Side-chain replacements in a minibinder against peptidyl-prolyl cis-trans isomerase

The target was a peptidyl-prolyl cis-trans isomerase, possibly a single domain of it.

Target sequence: MITTASGLQYEDTTPGTGAEAQKGNYVSVHYTGWLYENGQKGMKFDSSKDRGEPFEFPLGDGMVIQGWDEGVQGMKVGGTRLLLIPSDLGYGPYGAGGVIPPNATLLFEVELLGV

Starting binder sequence: MNEKPVEKVENYMKEHEEFMKELAKEFAGVDLDFEGEKEEYYKFFMEMGKKNKDDKQFKKKMPFILMQLGSDVMKEYREFLKQ

The predicted pose of the binder on its target:
């Protein structure tokens, strides 16, 4: 994985060939999120595939966690990227939704479907 | 046809009662009671979001909810914040 200055780690498991996602784009993804525990995938806590529809959001606007706003930028349509997100770029010291524990490291698999 | 955004918000808030009560207390100063109409929950959700959109701690919590609610609520939320 590549580690950025923020501490985000990412790896393109499938490079995309289409349009590049940039701040200000309204993007469409499929994703799956797991807790990352003891150096491996833990519990899956969310997936757009379980709801049967892509998730669309404005990139770079703070409507998703910081690790997504940073980590989805530069993906190309058709690509799949792993995001390993430290809690500072995720849900922080208090967790979220009663499902994400405090200080959780998150692993996301994000597939960029459109820009 | 899927649920409408107002119904998605209502259902999420009721299904995640304790989390929503904590959020409402922390960021709106209210004890949420779940006895209102769906439009009241929707209005509360959107107004709480707009009021707190720049709060550092709120910005760590709201994304989880928005991702669970899906694209159509995300679009309405973004439009509401512009008002």
């Amino acid at each position: 994985m590549i580690t950025t200055a923020s501490g985000l780690q990412y790896e393109d498991t499938t490079p995309g060939t289409g349009a590049e996602a940039q701040k200000g784009n309204y993007v469409s993804v499929h994703y799956t999120g797991w807790l990352y525990e003891n150096g491996q995938k833990g519990m899956k806590f969310d997936s757009s595939k379980d709801r049967g529809e892509p998730f669309e959001f404005p990139l770079g606007d703070g409507m998703v966690i910081q690790g997504w706003d940073e980590g989805v930028q530069g993906m190309k349509v058709g690509g799949t990227r792993l995001l390993l997100i430290p809690s500072d770029l995720g849900y922080g010291p208090y967790g979220a939704g009663g499902v994400i524990p405090p200080n959780a490291t998150l692993l996301f698999e994000v597939e960029l479907l459109g820009v | 046809m899927n649920e409408k955004p107002v119904e998605k918000v209502e259902n999420y808030m009721k299904e995640h009662e304790e989390f929503m009560k904590e959020l409402a207390k922390e960021f709106a100063g209210v004890d949420l009671d779940f006895e209102g109409e769906k439009e009241e929950y929707y209005k509360f959700f959107m107004e709480m979001g707009k009021k707190n959109k720049d709060d550092k701690q709120f910005k760590k919590k709201m994304p989880f909810i928005l991702m669970q609610l899906g694209s159509d609520v995300m679009k309405e939320y973004r439009e509401f914040l512009k008002q």

All structures and binding effects here were computed rather than measured, and they could be mistaken.

In round 1, where N2I, F64Y and L66F were made, the binder's predicted affinity fell sharply. Y64 kept the phenylalanine's contacts with target F45, Y91, A96, G97 and I100, F66 settled against target M63, and loop position 2 lost a marginal contact with target E53. Elsewhere, binder F19, S71 and M74 lost their respective contacts with target A96, P54 and P58. Added bulk on helix 4 may have shifted the binder, but no single replacement could be blamed. The starting design remained the template.

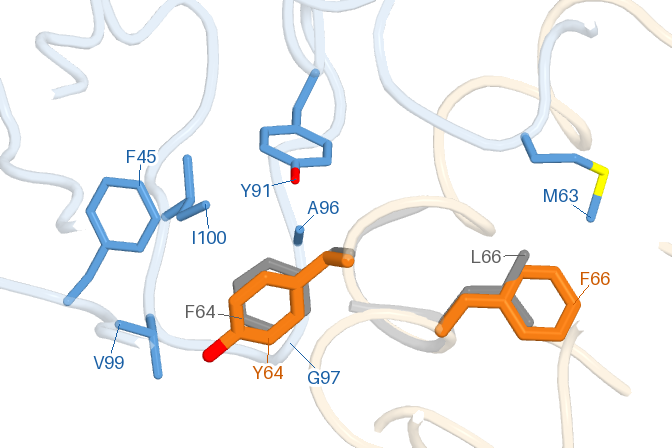
F64Y and L66F, with old side chains in gray, new ones in orange, and target residues including F45, M63 and Y91 in blue. Each close-up shows one of several predicted models, with close polar atoms joined by dashes; the discussion ignores those that don't recur across predictions.

In round 2, Q68F was predicted to reduce binding greatly. The glutamine, on helix 4, had only grazed target F45, D46 and R51, and the variant could not be placed reliably on the target. A large nonpolar ring may have been a poor match for that partly charged patch.

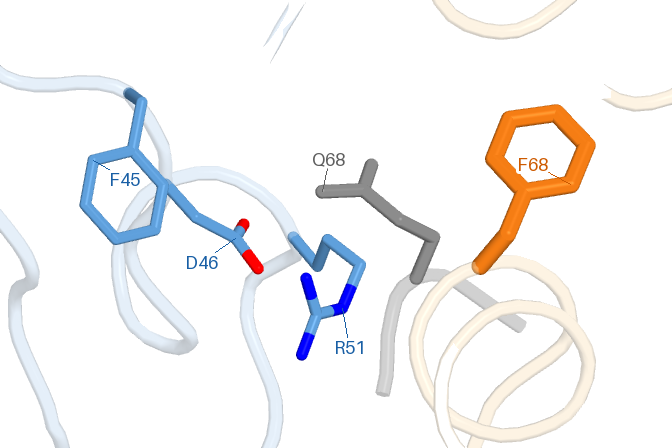
Q68F beside target F45, D46 and R51.

The L66S variant of round 3 was expected to bind much worse. L66, also on helix 4, had made only glancing contact with target F55 and M63, yet serine left no dependable bound structure. The contacts did not explain so large a loss, though serine may have weakened the helix or the binder's core.

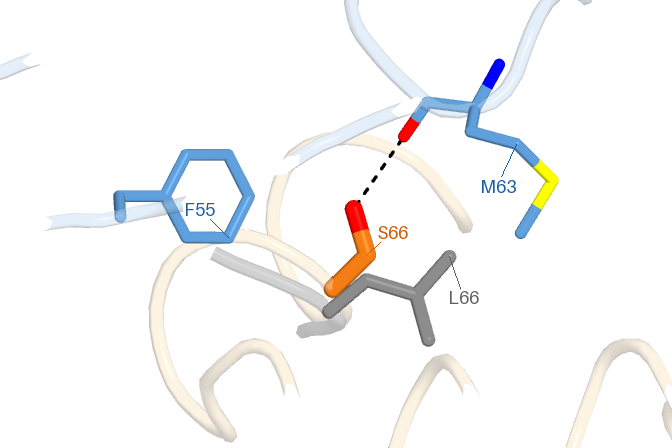
L66S near target F55 and M63.

In round 4, F19W and K60H rendered the binder more potent than the template in the predictions. W19, on helix 2, lay against target A96 and G97 as the phenylalanine had. H60, on helix 4, still met target Y91 and G92, rested against D88, and donated or accepted a backbone hydrogen bond at G90 in place of the lysine's at D88. Binder F64 also reached target V99. A closer fit against this loop may have helped, although the two effects were not separated. This variant became the template.

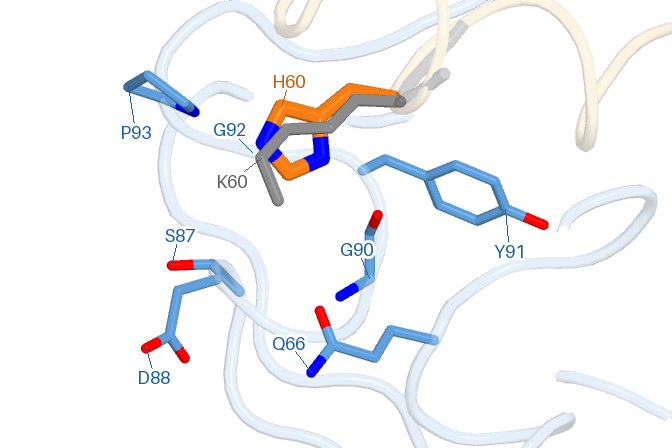
K60H among target D88, G90, Y91 and G92.

With S71Q and Y77H in round 5, modelled affinity dropped steeply. On helix 5, S71 had hydrogen-bonded to the backbone of target P54 and E56, while Y77 had leaned on target M63. The variant's placement was uncertain. Glutamine may have been too long for the serine's bonds, or histidine too polar for the methionine.

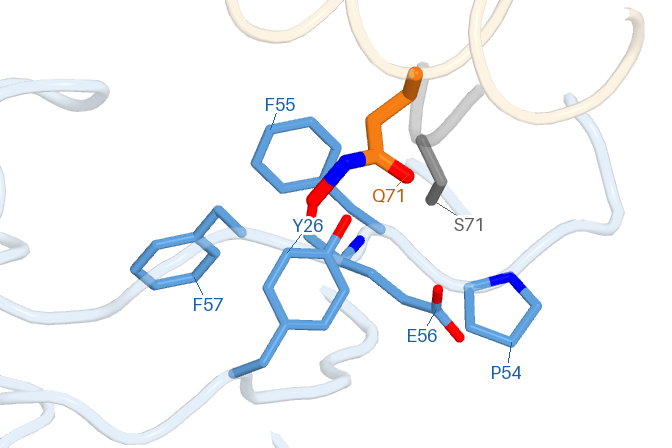
S71Q beside target P54, F55 and E56.

In round 6, W19F, H60L and Q68R reduced predicted binding. F19 touched target G97 but not A96. L60 stayed against target Y91 and G92 but lost the D88 contact and the G90 hydrogen bond, which a leucine side chain cannot make. R68 gained a bond to the backbone of target F45, apparently without compensating.

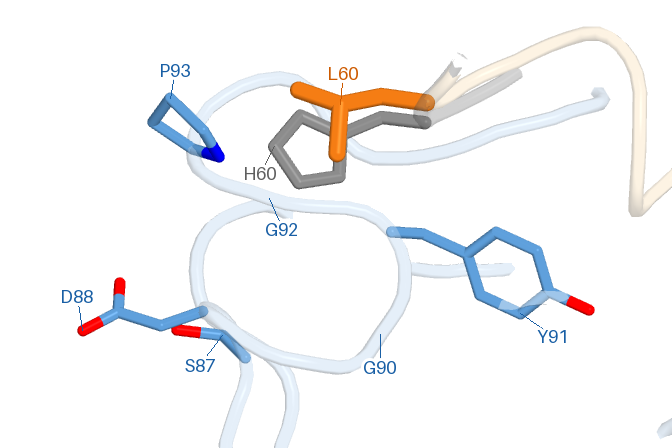
H60L with target D88, G90, Y91 and G92.

Round 7 tried M67P with K75I, and the forecast was much weaker binding. M67, on helix 4, had sat among target Y31, F55, W68 and F108, with its backbone bonded to target R51. K75, on helix 5, had touched target Y26 and formed a salt bridge with E56. No trustworthy complex emerged. Proline probably distorted the helix and left the aromatic pocket unfilled, and isoleucine offered no charge for the salt bridge.

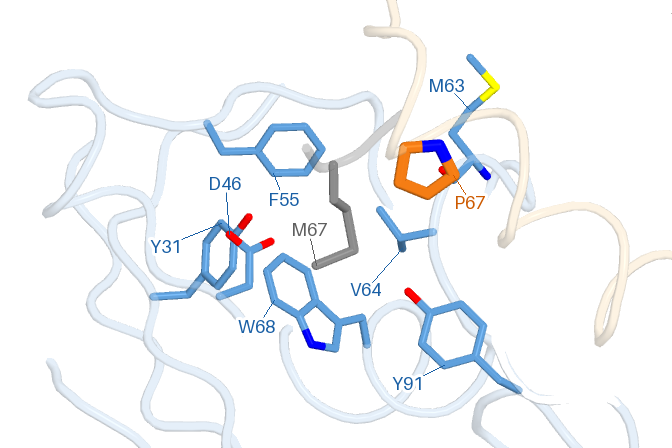
M67P near target Y31, F55 and W68.

In round 8, W19E, H60K and M67P left the binder far less potent by prediction. They removed side chains that had met the target's D88 to G97 stretch and its aromatic pocket, and the binding mode could not be resolved. The recurrence of P67 made it the leading suspect, though it was never tried alone. The round 4 template stayed.

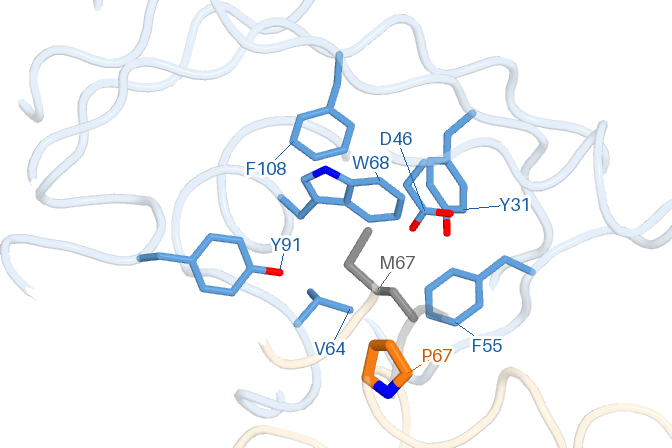
M67P with target Y31, W68, Y91 and F108.

Where R78Y was made in round 9, computed affinity climbed. The arginine, on helix 5, had contacted target Y26 and P58 and formed a salt bridge with D61. Tyrosine kept the first two contacts, lay against target D61 and M63, and hydrogen-bonded to D61. Its ring probably covered this largely nonpolar surface better while its hydroxyl still gave the aspartate a partner. Y78 joined the template.

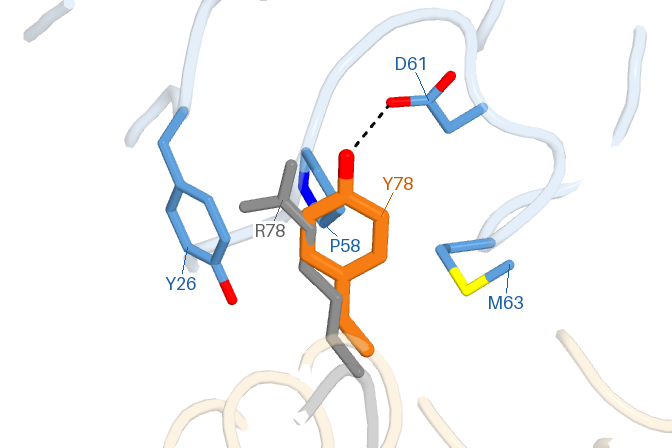
R78Y among target Y26, P58, D61 and M63.

In round 10, W19N, P63A and F64W boosted predicted binding. W64 met the same target residues as the phenylalanine: F45, Y91, A96, G97, V99 and I100. A63, on helix 4, kept target V64 but gave up M63 and I65, and N19 only brushed target G97 and G98. Binder H60 moved its hydrogen bond from the backbone of target G90 to that of Y91 and let go of D88 and G92.

These contacts did not account for the gain. The larger indole may have filled its site more fully, or alanine may have steadied the helix, but neither idea was tested alone. All three replacements entered the template.

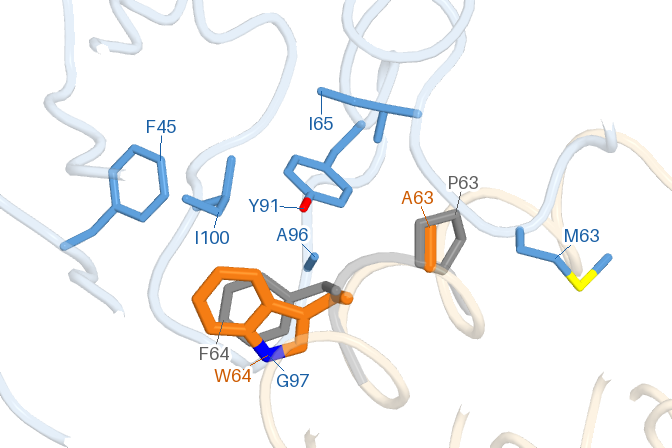
F64W and P63A with target F45, M63, I65, Y91 and I100.

The S71H variant of round 11 was expected to bind worse. Histidine still touched target E56 but lost the serine's hydrogen bonds to the P54 and E56 backbone. This suggested that a small hydroxyl suited the close approach to that strand better than a ring.

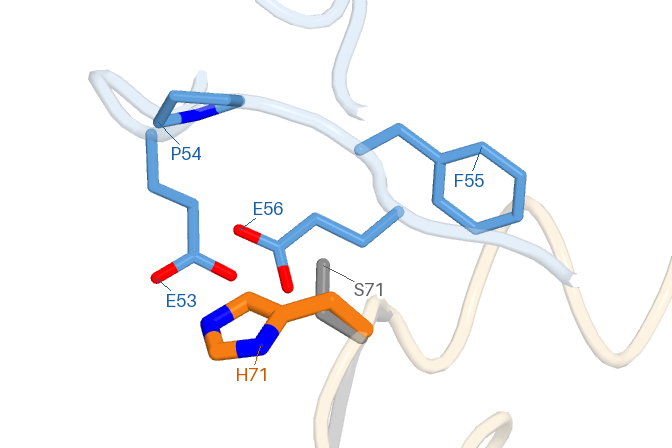
S71H beside target E53, P54, F55 and E56.

In round 12, K59N and W64M were modelled as making the binder far less potent than the template. Position 59, on helix 4, stayed at the fringe of target G62. M64 lost target G97 and V99, and the hydrogen bonds from binder H60 to target Y91 and from binder Q68 to target D46 disappeared, although binder M67 picked up target F55. Loss of the broad aromatic face was the likelier cause.

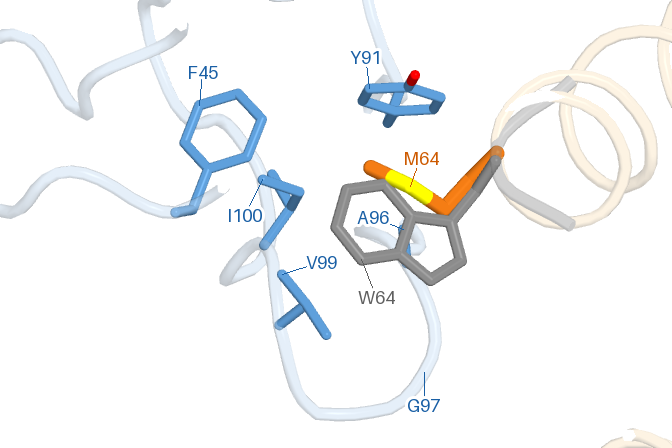
W64M among target F45, Y91, G97, V99 and I100.

With M67K and S71R in round 13, predicted affinity was roughly preserved. M67 by then touched only target Y31 and W68. Lysine kept both, added F55, and hydrogen-bonded to target Y91 and, through its backbone, R51. R71 exchanged the serine's backbone bonds for salt bridges with target E53 and E56. The new polar interactions may have offset those lost bonds and the cost of burying a charge. The template was unchanged.

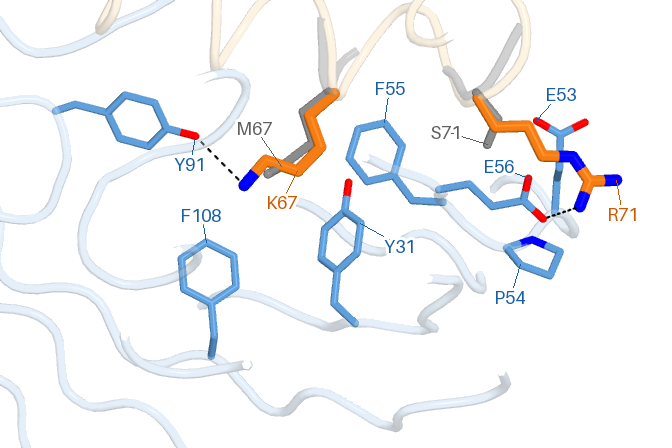
M67K and S71R with target Y31, E53, F55, E56 and Y91.

In round 14, K56H, H60K and S71W lowered computed binding. Position 56, on helix 4, lost a faint contact with target Q66. K60 bonded to the backbone of target D88 and G90 instead of Y91, and binder A63 gained target I65. W71 touched target E56 without the serine's hydrogen bonds, a loss that echoed round 11 and plausibly contributed.

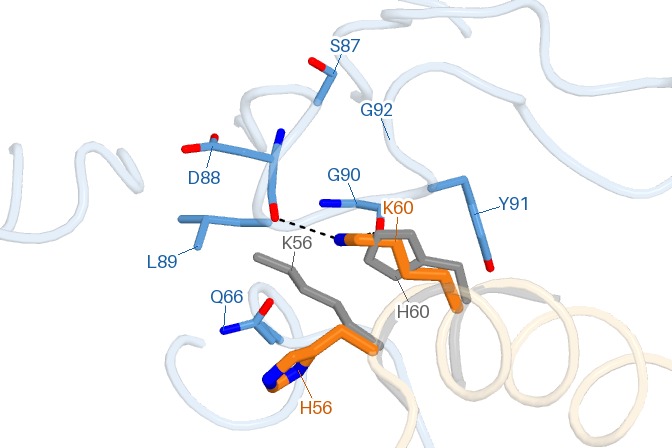
H60K and K56H near target Q66, D88, G90 and Y91.

Round 15 paired H60Q with Y78I, and the variant was predicted to bind about as well as the template. Q60 bonded to the backbone of target D88 and G90 rather than Y91, while I78 kept target Y26, P58 and M63 but lost D61. Binder K56 gained a salt bridge with target D88, and binder A63 and M67 reached target I65 and F55, respectively. Gains and losses may have cancelled, and neither replacement was kept.

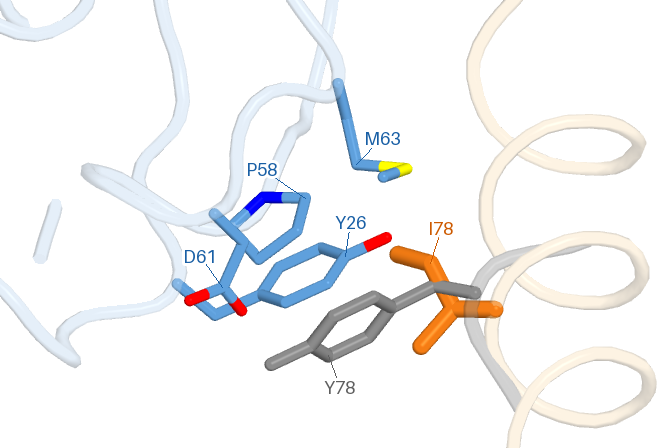
Y78I among target Y26, P58, D61 and M63.

In round 16, H60L, W64P and K75M were expected to render the binder much less potent. L60 lost its hold on target Y91 and only skimmed D88. P64 touched just target I65 and Y91, while M75 kept target Y26. Binder Q57, M67 and Q68 lost target Y94, Y31 and D46, respectively, and new contacts appeared from binder K61, L66 and M67. Proline probably both emptied the tryptophan's site and disturbed helix 4.

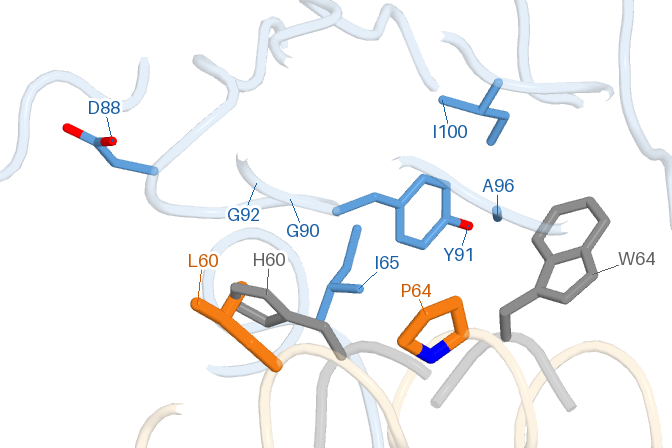
W64P and H60L with target I65, D88, Y91, A96 and I100.

The best design was the round 10 template, which carried F19N, K60H, P63A, F64W and R78Y relative to the start. It was predicted to bind far better than the starting design, and its interface was modelled with confidence.

Final binder sequence: MNEKPVEKVENYMKEHEENMKELAKEFAGVDLDFEGEKEEYYKFFMEMGKKNKDDKQFKHKMAWILMQLGSDVMKEYYEFLKQ

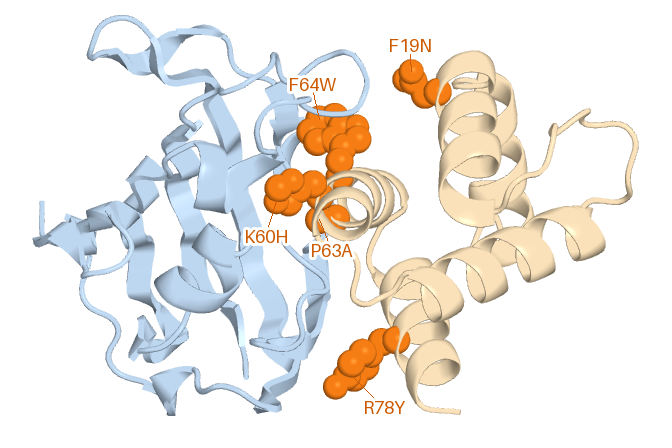
The final complex, with the target in pale blue, the binder in pale orange and side chains that differ from the start as orange spheres.

Overall, the predictions favored an interface carried by binder helices 4 and 5. On helix 4, they favored a large aromatic at 64, tryptophan in the best design, between target F45 and the Y91 to I100 stretch. Position 67 suited a long, flexible side chain reaching target Y31 and W68, either methionine or, alongside R71, lysine. Position 60 suited a hydrogen-bonding residue such as histidine or glutamine. Alanine served at 63, and position 19 did not need a ring in that combination.

On helix 5, the predictions favored serine at 71 against the target's P54 and E56 backbone, and tyrosine at 78 for both packing and a bond to target D61. Binder M74, Y77 and L81 covered target M63, and K75 met target Y26, though none was varied alone. The clearest things to avoid were serine at 66, phenylalanine at 68 and histidine at 71, each of which lowered predicted binding by itself. Proline at 64 or 67, methionine or tyrosine at 64, leucine at 60, and glutamine or tryptophan at 71 were also disfavored, but were only seen in combination with other replacements.